Client: The surface my minibinder covers is a mostly helical face of a Northropvirinae dUTPase, with charged side chains surrounding nonpolar patches.

The target sequence is: MIVMNDFLKIQEEVDSLIINKIDVRFKDTIIDRKIAFHVELGELANEIGFFKYWKKSHKKDHERIKDEWADCLAFLNSITITLGYGEEINKVFGRLITFLSHKNIKDYYYRLSINRLYDFVDIESAYNDLFKLGYSLGYTLEELSEAYINKSNENIRRAKEGY

The starting binder, 75 residues long, is: GREELRARLEKLKAQFAVWGAKQESAVANSDRVSEDDIYLINHQENKLERAVNALAYYLATGDQDDLEFFHMVMN

Modelled complex:
Amino acid sequence: MIVMNDFLKIQEEVDSLIINKIDVRFKDTIIDRKIAFHVELGELANEIGFFKYWKKSHKKDHERIKDEWADCLAFLNSITITLGYGEEINKVFGRLITFLSHKNIKDYYYRLSINRLYDFVDIESAYNDLFKLGYSLGYTLEELSEAYINKSNENIRRAKEGY
Amino acid sequence: GREELRARLEKLKAQFAVWGAKQESAVANSDRVSEDDIYLINHQENKLERAVNALAYYLATGDQDDLEFFHMVMN
């Protein structure tokens, strides 16, 4: 069974490698990480293609979609840890991941795009919306978890290779 | 006690229904409702949904974690 605490431990490792390489306090980068989250959310939308009304069809690259989704989760995890909500999110994670999605992809994307990621309600809602967006695309929890783990391992490898 | 929490649950359910209707209306009129207002409405609806679910689960099972979550959400 996948436990949110395992994801958060992996994210702490990724972030610790970054912390060792920067001249600023990590907590002071919170706005930069929120910007990065929204950049990755936009890249996710671009790969899904739901807003491309001018196209007859959009061919989805499911591995790229899951990769961009994993980038979103990485920044959300990092923000969550900095705000001090990791333990609370871990407690509720099982409820977030167990029910089927009935909303459309645009609804989940829009809710994420305007979420300020300020308090616990914001953070919990972001996890709910991000995972349900993934489910609405037909991905399983196992597939999404694998994408995050693969992304995290690559981030660790790149950080170590950077020096 | 539990009787007070059940009464509170019914009030929260009523509030959740009100904010659900506000959210539906705001999205339907998104050309006239600011993104800031939609965010605030979404936040309130989400808060109430989570509070209702947490309190209902606690009353059904007695799981103390749900009561802690309820208080954290309503903080």

Consultant: The binder meets that face with its second and third helices. Every structure and binding effect we discuss is predicted by computer, not measured in a laboratory. Each candidate is compared with the baseline, the best design so far.

Client: How does H43Y in helix 2 fare?

Consultant: It is far inferior by the score. Binder His43 hydrogen-bonds to target Asp119 and rests against Val121. The candidate cannot be placed reliably, so I can only infer that tyrosine is too large for that arrangement.

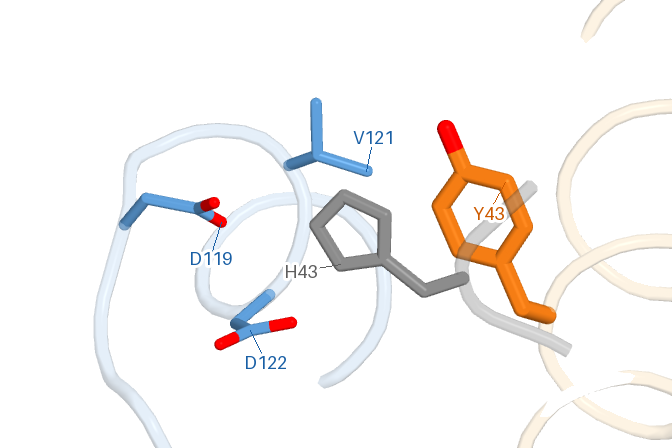
H43Y, with the old side chain gray, the new one orange, and target Asp119, Val121 and Asp122 blue. Throughout, dashed lines are the polar contacts of just the one model drawn; the discussion ignores those that don't recur across predictions.

Client: What about E35D with Y39E, in the same helix?

Consultant: By the score, the pair is far inferior. Binder Glu35 touches target Ile114, while binder Tyr39 lies against target Asn115 and Arg116 and hydrogen-bonds to Asp122. The new contacts are uncertain. Glutamate might repel Asp122, but neither change is isolated.

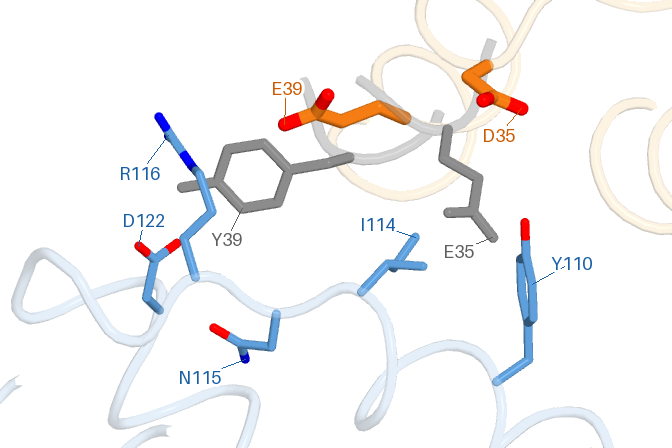
E35D and Y39E beside target Ile114, Asn115, Arg116 and Asp122.

Client: And M72K in helix 3?

Consultant: That is inferior by the score. Binder Met72 leans on target Glu88 and Phe120. Lysine has no dependable placement, but its charge may suit the aromatic ring less than methionine does.

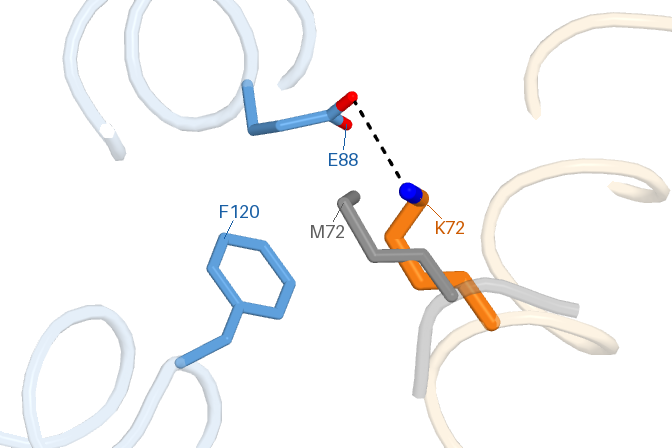
M72K near target Glu88 and Phe120.

Client: Suppose Y39E comes with Y57R, further along helix 2?

Consultant: This candidate is far inferior by the score, and its geometry is unclear. Besides losing Tyr39, the binder trades Tyr57, which contacts target Arg95, for a positive residue. Either change could bring like charges together.

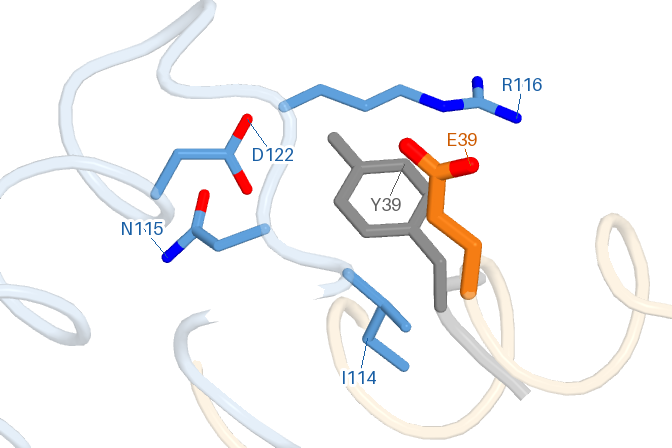
Y39E, laid onto the earlier design's pose, near target Asn115, Arg116 and Asp122.

Client: What does Y39M do alone?

Consultant: It is inferior by the score. No trustworthy pose emerges, but methionine lacks both tyrosine's ring and the hydroxyl suited to bonding with target Asp122.

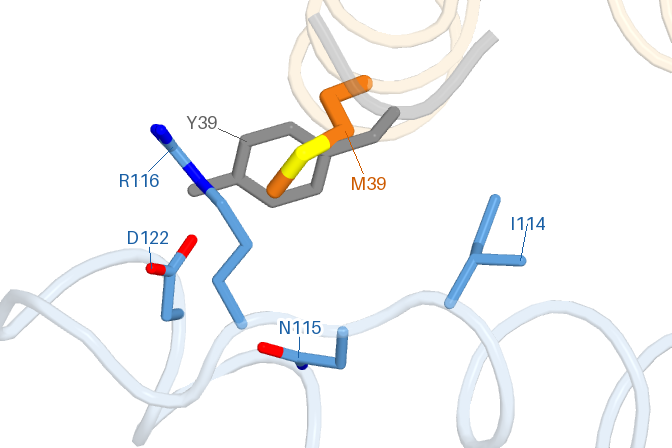
Y39M beside target Asn115, Arg116 and Asp122.

Client: And Y39H?

Consultant: Histidine is far inferior by the score, again with uncertain contacts. A ring alone seems insufficient, perhaps because this smaller, more polar one cannot both cover the target loop and reach Asp122.

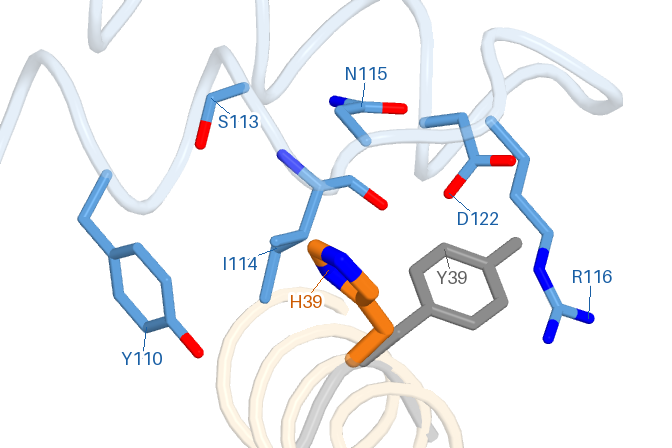
Y39H, overlaid on the earlier design's pose, with target Asn115, Arg116 and Asp122.

Client: How about Y39L together with H43Y?

Consultant: The combination is far inferior by the score. It replaces the binder's hydrogen-bond partners for target Asp122 and Asp119, and no convincing arrangement results. H43Y does badly alone, so leucine's share is unknown.

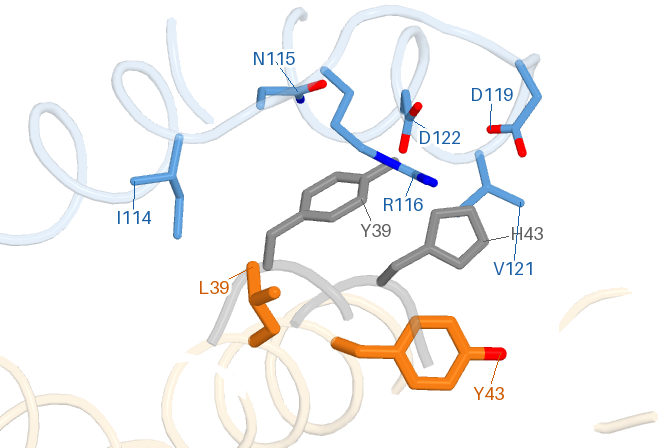
Y39L and H43Y near target Arg116, Asp119, Val121 and Asp122.

Client: What happens with Q23Y in helix 1?

Consultant: It is far superior by the score and becomes the baseline. Binder Gln23 has no lasting contact, whereas Tyr23 hydrogen-bonds to target Asp107 and lies against Arg111, plausibly extending the interface. Target Arg111 also switches its hydrogen bond from binder Asn46 to Asn42. Binder Phe69 gains contact with target Glu88 and Lys91, while binder Glu68 loses its salt bridge to that lysine.

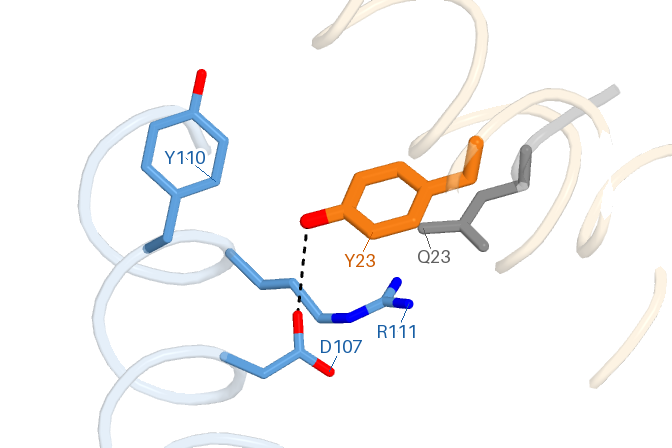
Q23Y beside target Asp107, Tyr110 and Arg111.

Client: With Tyr23 carried forward, what about N42E in helix 2?

Consultant: The score rates it far inferior. Binder Asn42 bonds to target Arg111 and touches Ile114. Glutamate could in principle pair with arginine, but its position is unresolved. Its extra length, or its charge beside isoleucine, may fit poorly.

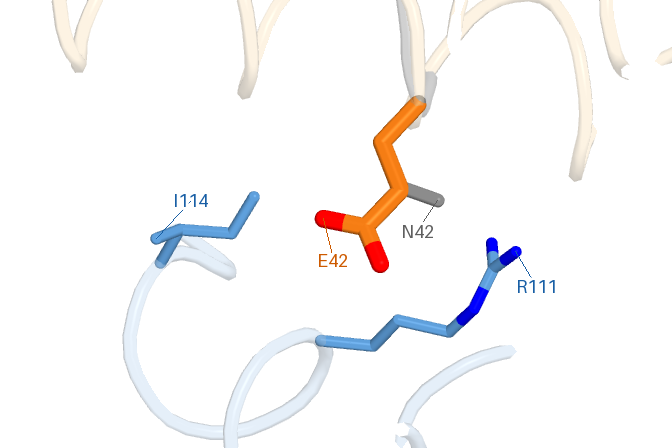
N42E, laid onto the earlier design's pose, with target Arg111 and Ile114.

Client: And I38V, a turn away?

Consultant: It is about level by the score, so Ile38 stays. That binder residue touches target Tyr110 and Ile114, while the shorter valine reaches only Tyr110. Binder Glu35 also loses target Ile114, and binder Arg50 its salt bridge with target Glu124, at little apparent cost.

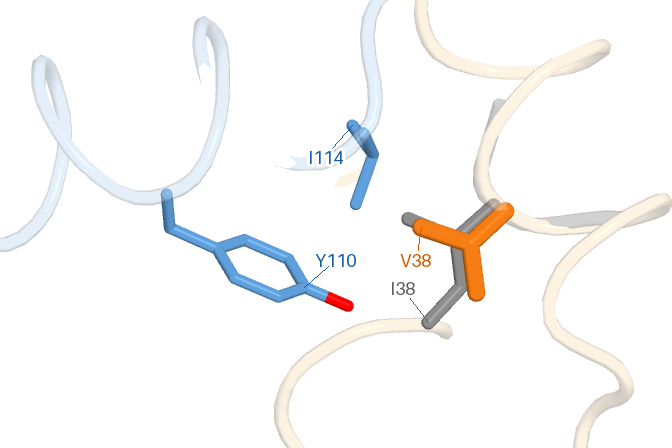
I38V next to target Tyr110 and Ile114.

Client: Where does Y23D land?

Consultant: It is far inferior by the score. The model cannot settle on a pose, but aspartate removes the ring against target Arg111 and may repel target Asp107, the tyrosine's hydrogen-bond partner.

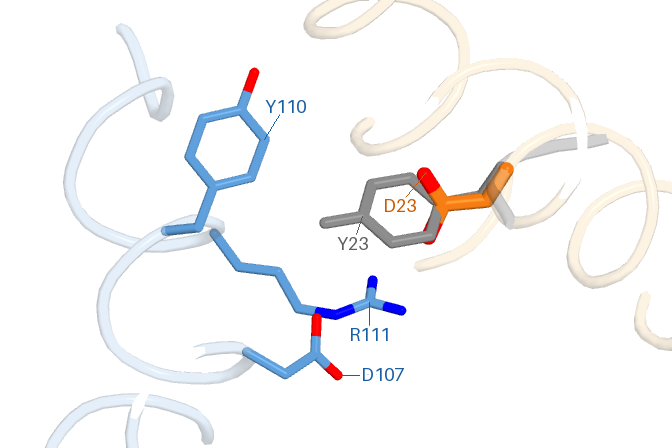
Y23D, superimposed on the earlier design's pose, near target Asp107, Tyr110 and Arg111.

Client: What about Y57G?

Consultant: The score is essentially unchanged, and the baseline stands. Glycine gives up the ring's contact with target Arg95. Binder Arg50 gains target Asn128, and binder Phe69 exchanges target Glu88 and Lys91 for Glu124. The tyrosine appears dispensable here.

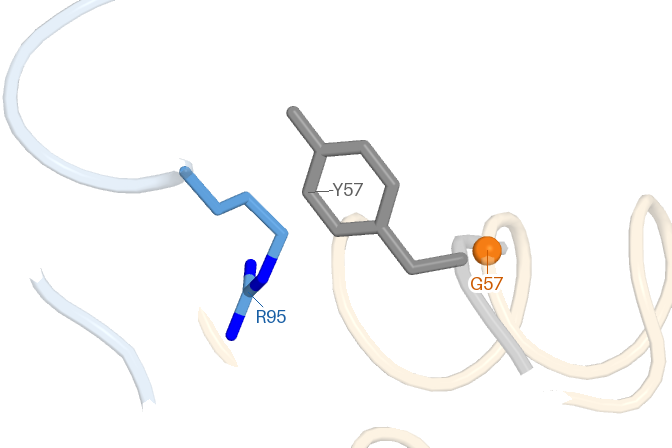
Y57G beside target Arg95.

Client: How do E35F and E45L, both in helix 2, fare together?

Consultant: They are far inferior by the score. Binder Phe35 loses the contact with target Ile114, and binder Leu45 only grazes target Arg111, where glutamate forms a salt bridge. Binder Tyr23 also loses target Asp107 and Arg111, and binder Tyr57 loses target Arg95. Despite gains elsewhere, disruption around Arg111 may explain the result, though neither change can be singled out.

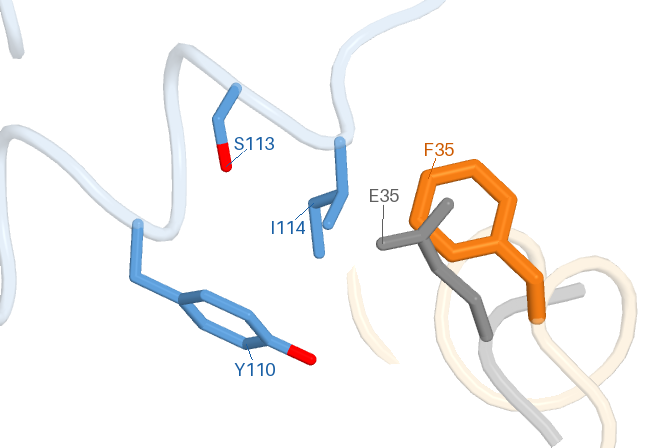
E35F near target Tyr110, Ser113 and Ile114.

Client: And D63E, in the loop before helix 3?

Consultant: It roughly ties by the score and is not kept. Binder Asp63 forms a salt bridge with target Arg95, while glutamate finds no consistent partner, suggesting that this bridge contributes little.

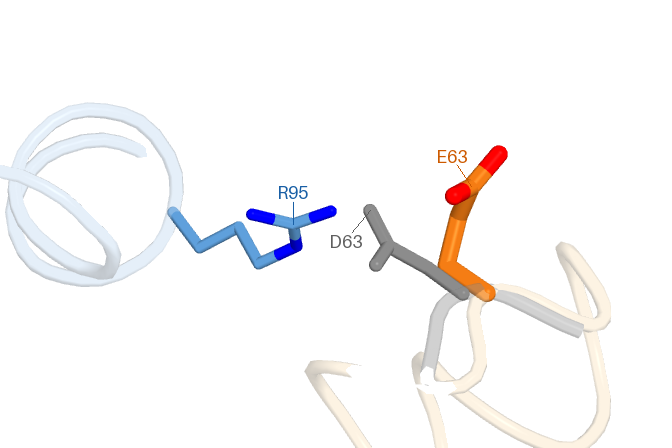
D63E with target Arg95.

Client: What does Y57F do?

Consultant: By the score it is comparable, so Tyr57 remains. Phenylalanine keeps the contact with target Arg95, and the hydroxyl seems unnecessary, consistent with the glycine result.

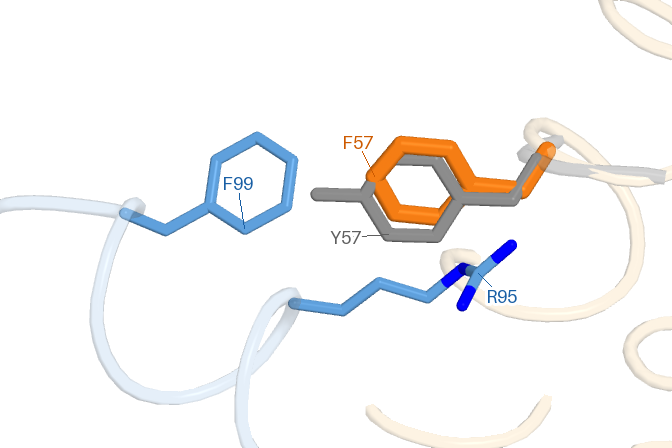
Y57F near target Arg95 and Phe99.

Client: How about D66M in helix 3?

Consultant: This candidate is superior by the score and becomes the baseline. Binder Asp66 forms a salt bridge with target Arg95, whereas Met66 nestles against Val92, Arg95 and Leu96. Covering that nonpolar patch probably helps, while binder Asp65 picks up a bridge to Arg95. Binder Phe69 loses target Glu88 and Lys91, and binder Arg50 now sits near the like charge of target Lys132.

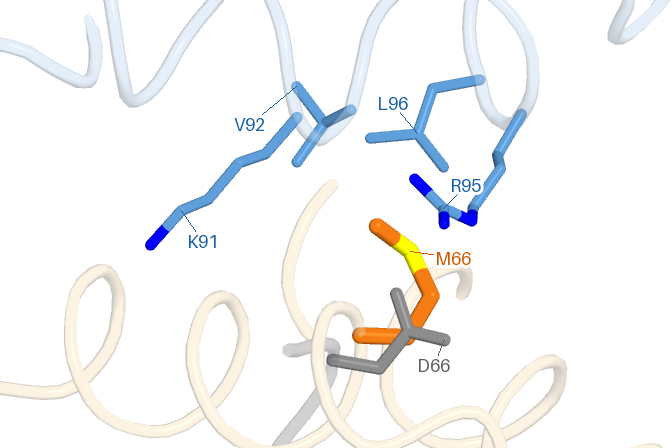
D66M beside target Lys91, Val92, Arg95 and Leu96.

Client: With Tyr23 and Met66 in place, what about R50F in helix 2 plus F69L in helix 3?

Consultant: The pair is superior by the score and is kept. Binder Phe50 gives up arginine's salt bridge to target Glu124 and covers Val92, Leu96, Phe120 and Glu124, the surface previously under binder Phe69. The smaller Leu69 touches target Glu88. Binder Tyr57 gains target Leu96, binder Asp65 bridges to target Lys91, and binder Met66 leaves target Arg95. Repacking and relief of repulsion near target Lys132 may both help, but neither change earns separate credit.

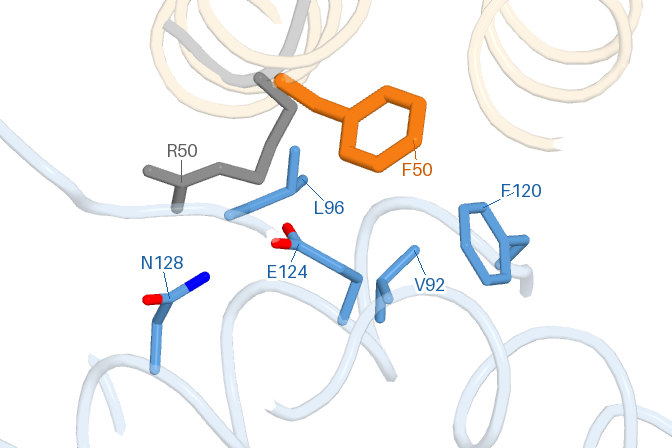
R50F among target Val92, Leu96, Phe120, Glu124 and Asn128.

Client: Which design is best overall?

Consultant: The one carrying Q23Y, R50F, D66M and F69L. It is far superior to the start by the score, with a confidently predicted interface.

Its sequence is: GREELRARLEKLKAQFAVWGAKYESAVANSDRVSEDDIYLINHQENKLEFAVNALAYYLATGDQDMLELFHMVMN

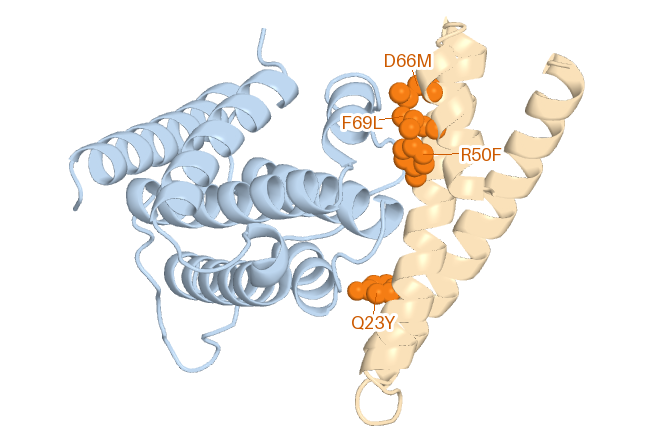
The whole final complex, with the target pale blue, the binder pale orange, and side chains that differ from the start as orange spheres.

Client: So what does this target want from a binder?

Consultant: The predictions favor hydrogen-bonding rings facing the target's aspartates: binder Tyr23 at Asp107, Tyr39 at Asp122 and His43 at Asp119. Around target Arg111, they favor binder Asn42 and, less certainly, Glu45. The target's nonpolar patch of Val92, Leu96 and Phe120 suits hydrophobic side chains, here binder Met66, Met72, and Phe50 accompanied by Leu69.

Binder positions 38 and 63 tolerate conservative changes, and 57 accepts glycine or phenylalanine. For predicted binding, avoid replacing Tyr39, enlarging His43 to tyrosine, or putting aspartate at 23, glutamate at 42 or lysine at 72.